Researcher: The target is a DUF721 domain-containing protein.

Target sequence: MLDIKTLLEKTIKKHGFNKKIAEKKVKEVFSQVVEQLFDKGLAYRVKPMNIKEGYLTVASLSDSSIEQIKIKEAKIISKINQELGEDIVKNIKYLS

Starting minibinder: GSSSSSSSRLKLAFKIANHLERNIEEIEKMEADLESDFEQLLKNASEAEREEVKEKFNKIAKFFKEEIEENLKLLELVRKALKQ

A model of the two together, with the target as the first chain:
């Protein structure tokens, strides 16, 4: 159990790097889905912050932009999970 | 704080900036911890194994650099909004 490949994988997993990679992918897909369902402007104004235990936190300084996201929240979650191929996003939280 | 809507926007902008700063700190800590463990692996690695360890760490370091840059870009946008 001391070969270098196994030690590398254990070290990477220990530090949570795989979760950071997955988080980056979720955030990228969120922005793509918002652009597809709305436009580039809304995707610019609403930023994905992080995901923890299926809760994707998003933020915007524009109240109207957040309201637009909320209207299509279920569809956004569905399209993100469809693109990712599994049910990673369970909910969206809004930083306020 | 103030109860005005511009005060509420300022509080939100500071909350967003704080969130981004915490993200950067978390990434920097993760990178430092990983680097320390990789240095230990390098000490015990054969010459062939050293190239594999270095290559893997370089890919991870590139990922961390890109993530930090992304958070810094967003932080700049939020801080720019705070000046207005």
């Amino acid at each position: 159990m001391l070969d270098i490949k196994t030690l590398l994988e254990k070290t990477i997993k220990k530090h949570g790097f795989n979760k950071k990679i997955a988080e980056k992918k979720v955030k990228e897909v969120f922005s793509q889905v918002v652009e597809q369902l709305f436009d580039k402007g809304l995707a610019y104004r609403v930023k994905p912050m992080n995901i923890k235990e299926g809760y994707l936190t998003v933020a915007s300084l524009s109240d109207s932009s957040i309201e637009q996201i909320k209207i299509k929240e279920a569809k956004i979650i569905s399209k993100i999970n469809q693109e990712l191929g599994e049910d990673i996003v369970k909910n969206i939280k809004y930083l306020s | 704080g103030s109860s005005s809507s511009s005060s509420s926007r300022l509080k939100l902008a500071f909350k967003i900036a704080n969130h981004l700063e915490r993200n950067i700190e978390e990434i920097e800590k993760m990178e430092a911890d990983l680097e320390s463990d990789f240095e230990q692996l390098l000490k015990n690695a054969s010459e062939a194994e050293r190239e594999e360890v270095k290559e893997k760490f370089n890919k991870i370091a590139k990922f961390f650099k890109e993530e930090i840059e992304e958070n810094l870009k967003l932080l700049e946008l939020v801080r720019k909004a705070l000046k207005q």

Modeller: All structures and binding effects here are computed, not measured.

Researcher: If we introduce Phe38Arg in the binder's first helix, should we expect improvement?

Modeller: No, expect a steep decline. Phe38 rests against target Leu8, Thr11 and Ile12, while arginine finds no stable partner, probably because its charge suits this largely nonpolar patch poorly. The starting design remains the reference, our best so far and the basis for each change.

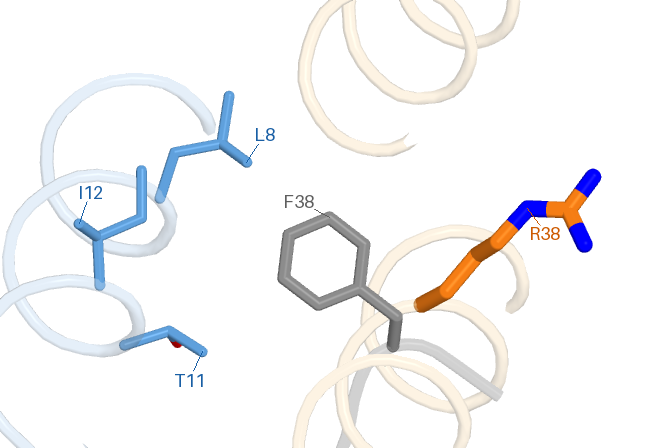
Phe38Arg beside target Leu8, Thr11 and Ile12, with the old side chain gray, the new orange and target residues blue. These views use one predicted model apiece and draw its polar contacts as dashes; the text goes by what most predictions agree on, which may be fewer bonds.

Researcher: How would you categorise Glu52Gln, in the second helix?

Modeller: Affinity-neutral, as predicted. Both side chains only graze target Ile4 and Leu8, so the charge seems dispensable. The reference stays.

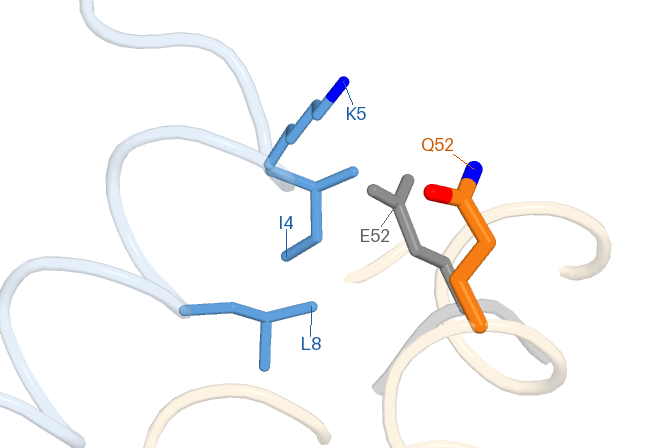
Glu52Gln near target Ile4, Lys5 and Leu8.

Researcher: Does Arg9Thr, in the first helix, strengthen binding?

Modeller: No, predicted binding gets much weaker. Arg9 hydrogen-bonds to the backbone of target Leu61, which threonine is probably too short to reach. Binder His19 also loses target Asn50. We keep arginine.

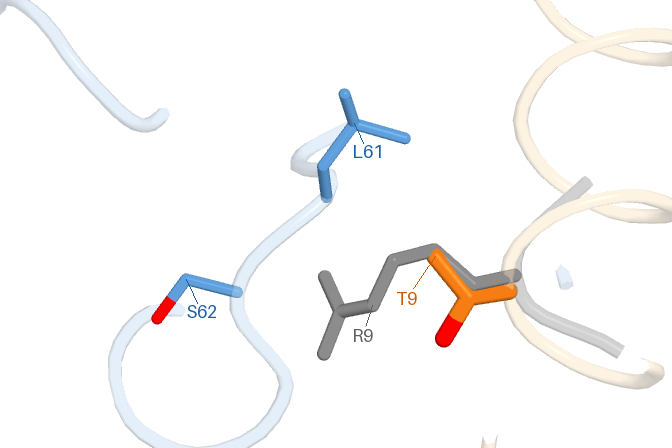
Arg9Thr near target Leu61 and Ser62.

Researcher: Tell me if His19Asp, further along that helix, compromises binding.

Modeller: Yes, severely, in the prediction. Histidine lies against target Met49 and Asn50; aspartate retains only Met49. A small, charged group may be a poor substitute for the ring's packing surface.

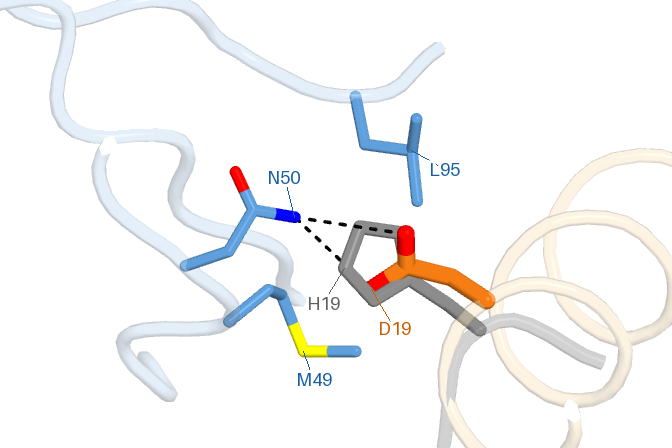
His19Asp with target Met49, Asn50 and Leu95.

Researcher: Would Leu12Phe, also in the first helix, hurt the binder's grip?

Modeller: Yes, it should weaken binding greatly. Phenylalanine keeps leucine's contacts with target Leu61, Leu95 and Ser96 and adds Ser60, so the contacts don't explain the decline. Leucine stays.

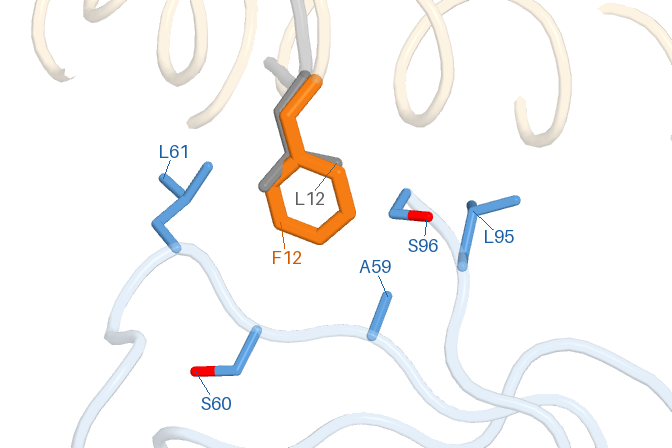
Leu12Phe among target Ala59, Ser60, Leu61, Leu95 and Ser96.

Researcher: Should we expect improvement from Leu20Gln in the same helix?

Modeller: No, expect no meaningful difference. Leucine's packing against target Met49 dwindles to a light touch, but binder His19 gains a hydrogen bond to that residue's backbone, perhaps compensating. The reference stands.

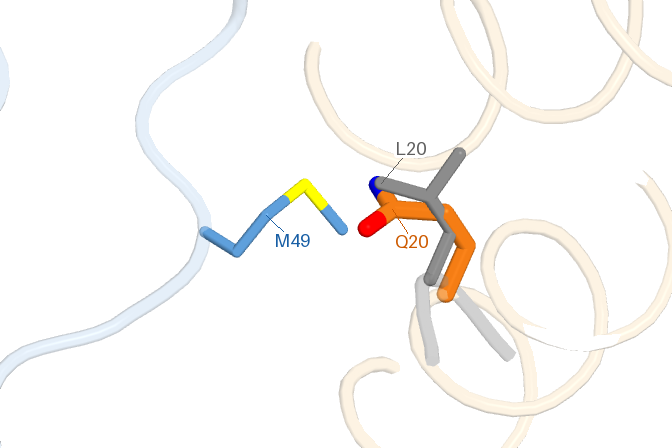
Leu20Gln beside target Met49.

Researcher: Categorise Ile60Thr with Glu67Lys, both in the second helix.

Modeller: Strongly affinity-reducing, by prediction. In the reference, Ile60 meets target Ile12 and Phe17, and Glu67 forms salt bridges with target Lys24 and Lys27. This design cannot be placed reliably on the target. Lost hydrophobic packing and charge repulsion are plausible causes, but neither change is isolated.

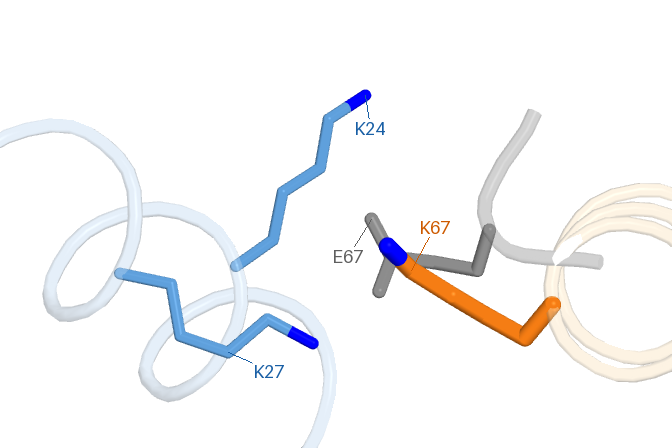
Glu67Lys with target Lys24 and Lys27.

Researcher: Does Ile16Val, in the first helix, strengthen binding?

Modeller: No, modelled binding falls sharply. Isoleucine reaches target Ala59 and Leu61, whereas valine meets Leu95 instead. One carbon fewer may leave that nonpolar site underfilled.

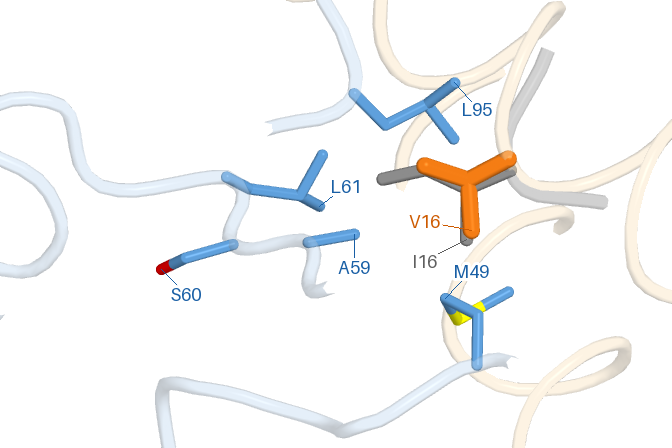
Ile16Val among target Met49, Ala59, Ser60, Leu61 and Leu95.

Researcher: Tell me if Leu74Phe, in the second helix, compromises binding.

Modeller: It doesn't; predicted binding strengthens. Leucine contacts target Lys47, and phenylalanine reaches Met49 too. The broader ring plausibly covers more nonpolar surface, although binder His19 loses its packing against target Asn50. This design becomes the reference.

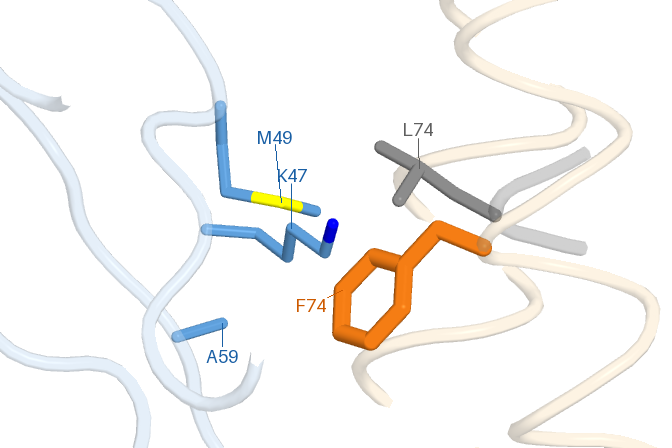
Leu74Phe near target Lys47, Met49 and Ala59.

Researcher: Would Ala13Gly in the first helix, with Val53Ile in the second, hurt the grip?

Modeller: No, binding should hold steady. Glycine gives up only a faint contact with target Leu61, and isoleucine covers target Ile4 and Leu8 as valine does. Neither change is carried forward.

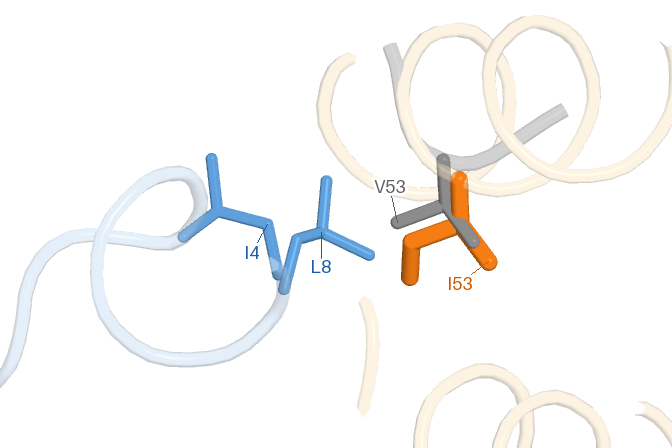
Val53Ile beside target Ile4 and Leu8.

Researcher: If we introduce Leu77Met and Val78Trp, late in the second helix, should we expect improvement?

Modeller: No, expect a large decline. Methionine stays against target Tyr44, while tryptophan presses on target Ser60 and Leu61, where valine only brushes Leu61. Binder Ile16 loses target Leu61, and binder Phe74 loses target Met49. Crowding is possible, though the changes' effects cannot be separated.

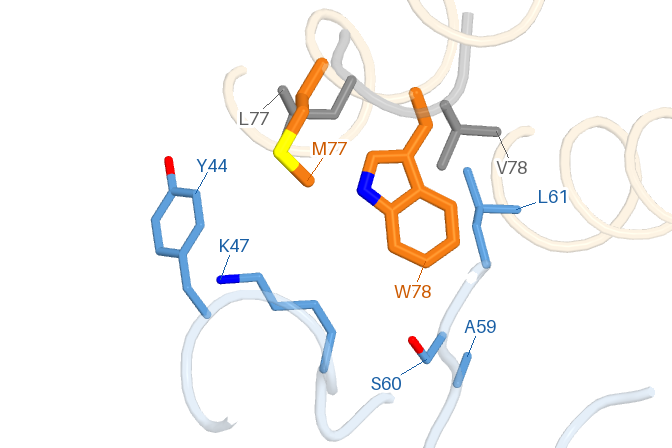
Val78Trp and Leu77Met with target Tyr44, Lys47, Ala59, Ser60 and Leu61.

Researcher: How would you categorise Leu77Lys?

Modeller: Affinity-neutral in the prediction. Lysine leans on target Tyr44 as leucine does, presumably using its hydrocarbon stem. The reference keeps leucine.

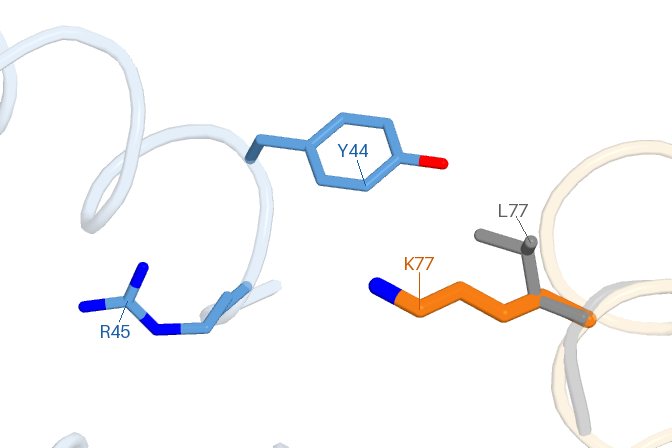
Leu77Lys beside target Tyr44 and Arg45.

Researcher: Does Asp37Glu in the first helix, with Phe63Ser in the second, strengthen binding?

Modeller: Yes, it is predicted to. Glutamate preserves aspartate's contact with target Thr11, salt bridge to Lys14 and hydrogen bond to His15, and its longer chain adds packing against His15. Of phenylalanine's target partners, Phe17, Lys20, Ile21 and Lys24, serine keeps only Ile21. However, binder Ile60 now reaches target Ile21 and binder Phe64 reaches target Lys20, suggesting that the neighbours repack. Neither change can take sole credit, and both join Phe74 in the new reference.

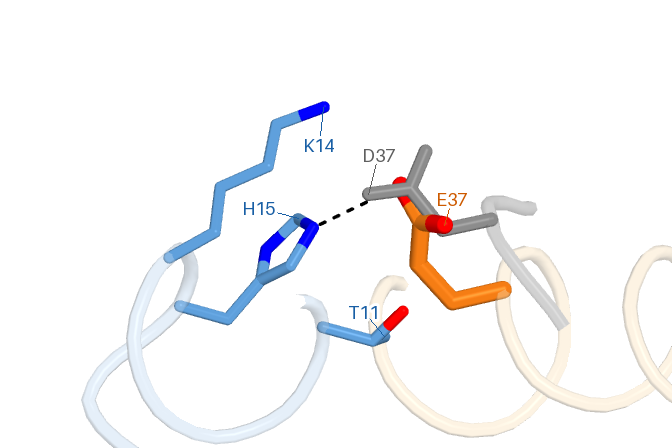
Asp37Glu with target Thr11, Lys14 and His15.

Researcher: Tell me if Arg9Met with Leu34Ala, both in the first helix, compromises binding.

Modeller: No, predicted binding is intact. Arg9 has no lasting contact in this reference, which may explain why replacing it is tolerated here. Methionine meets target Leu61, and alanine retains leucine's contact with target Phe17. Neither is adopted.

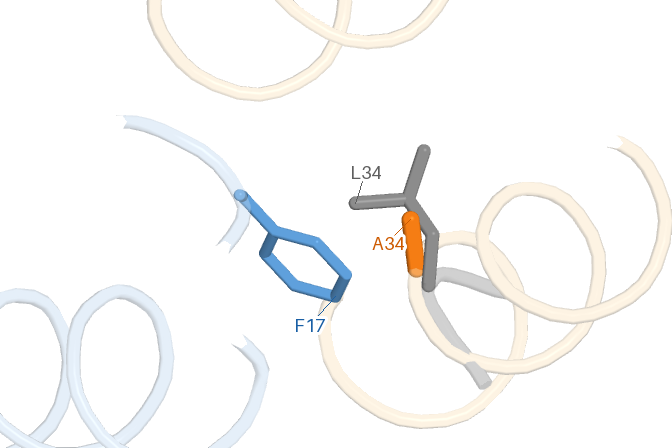
Leu34Ala beside target Phe17.

Researcher: Would Glu49Asp, early in the second helix, hurt the grip?

Modeller: No, binding should hold steady. The shorter acid still reaches target Ile4, so length seems to matter little. The reference stays.

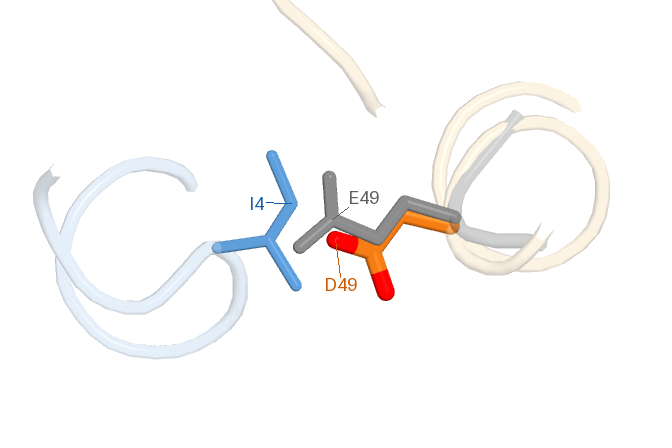
Glu49Asp beside target Ile4.

Researcher: If we combine Glu70Ala and Leu77Lys in that helix, should we expect improvement?

Modeller: No, expect much the same binding. Position 70 only skims target Lys47 either way. Lys77 keeps the packing against target Tyr44 and adds a hydrogen bond to its backbone, without evident benefit. Neither change is kept.

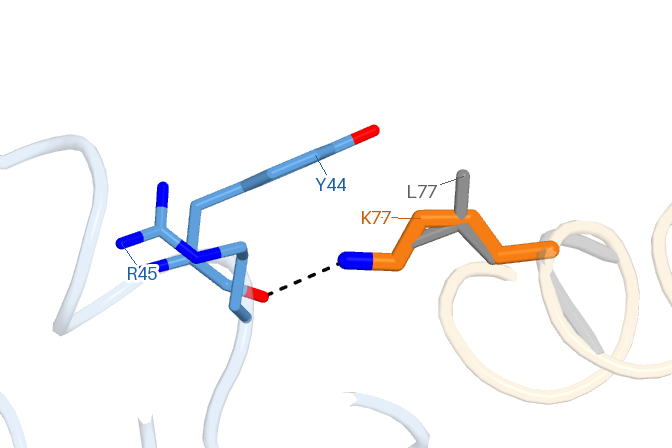
Leu77Lys near target Tyr44 and Arg45.

Researcher: Categorise Leu20Ala with Val78Thr.

Modeller: Affinity-reducing, by prediction. Alanine loses leucine's contacts with target Lys47 and Met49, and threonine loses valine's slight touch on target Leu61. Binder Asn23 also loses its hydrogen bond to the target's Met49 backbone. Since glutamine is tolerated at position 20, reach may matter there, but either change could be responsible.

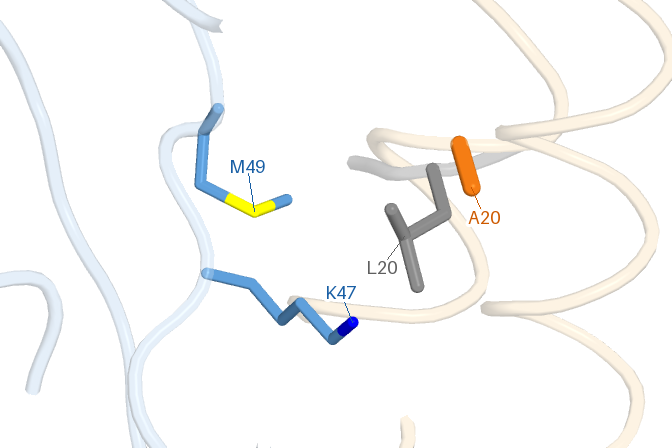
Leu20Ala with target Lys47 and Met49.

Researcher: Does Leu34Ala with Glu67Ser strengthen binding?

Modeller: No, computed binding stays about the same. Alanine again holds target Phe17. Serine gives up the salt bridge to target Lys27 and most contact with Lys24, against which binder Glu66 now packs. That bridge appears dispensable here. The reference stands.

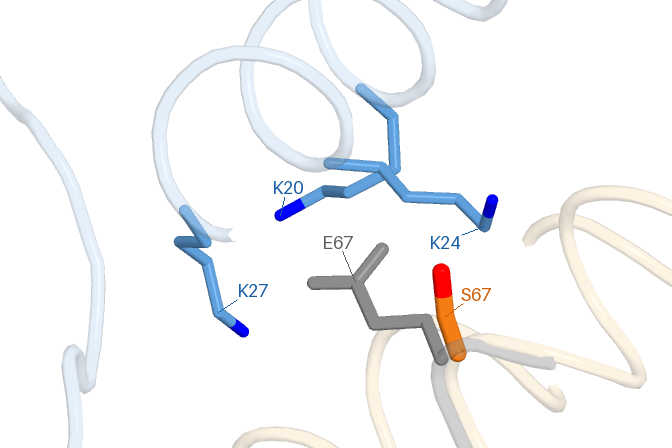
Glu67Ser near target Lys20, Lys24 and Lys27.

Researcher: Tell me if Leu12Tyr in the first helix, with Glu66Ile in the second, compromises binding.

Modeller: Yes, predicted binding suffers greatly. Tyrosine keeps leucine's contact with target Ser96, but binder Ile16 loses target Leu61 and binder His19 loses its hydrogen bond to target Asn50. Isoleucine removes a like-charge encounter with target Glu28, yet trades the salt bridge to target Lys24 for packing. The result echoes Leu12Phe, though either change may contribute.

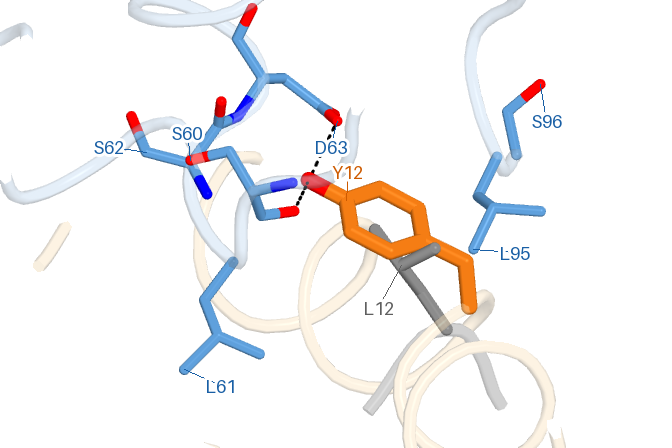
Leu12Tyr among target Ser60, Leu61, Ser62, Asp63, Leu95 and Ser96.

Researcher: Which design is best overall?

Modeller: The one carrying Asp37Glu, Phe63Ser and Leu74Phe. It is predicted to bind better than the start, with a confidently modelled interface.

Final sequence: GSSSSSSSRLKLAFKIANHLERNIEEIEKMEADLESEFEQLLKNASEAEREEVKEKFNKIAKSFKEEIEENLKFLELVRKALKQ

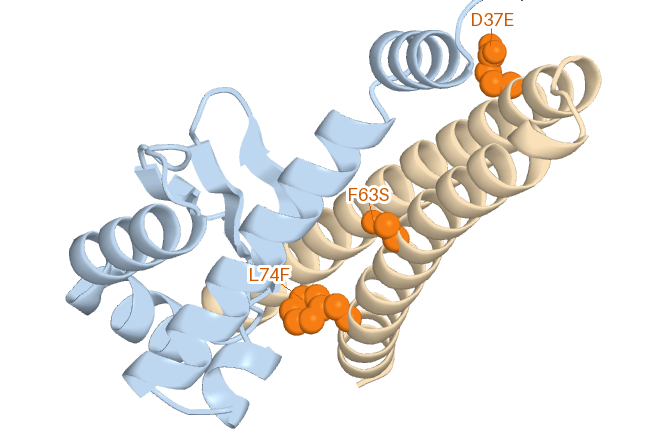
The final complex, with the target pale blue, the binder pale orange and side chains that differ from the start as orange spheres.

Researcher: What does this target want from a binder?

Modeller: The predictions favor covering two regions. Along the target's helices, they favor hydrophobic binder residues, notably Phe38 against target Leu8, with binder Ile60 and Phe64 around target Phe17. Binder acids face the target's lysines, and Glu37, beside target Lys14 and His15, is favored together with a small serine at 63.

On the target's strands and loops, they favor binder leucine at 12, isoleucine at 16 against target Ala59 and Leu61, histidine at 19 against target Met49 and Asn50, and an aromatic ring at 74 beside target Lys47. Binder positions 34, 49, 52, 53 and 77 tolerate some variation.

The predictions argue against arginine at 38, aspartate at 19, valine at 16, threonine at 9 and phenylalanine at 12. Tyrosine at 12, alanine at 20, threonine at 60, isoleucine at 66, lysine at 67 and tryptophan at 78 are suspect only from paired changes. An added contact does not guarantee better predicted binding, particularly when neighbouring contacts are lost.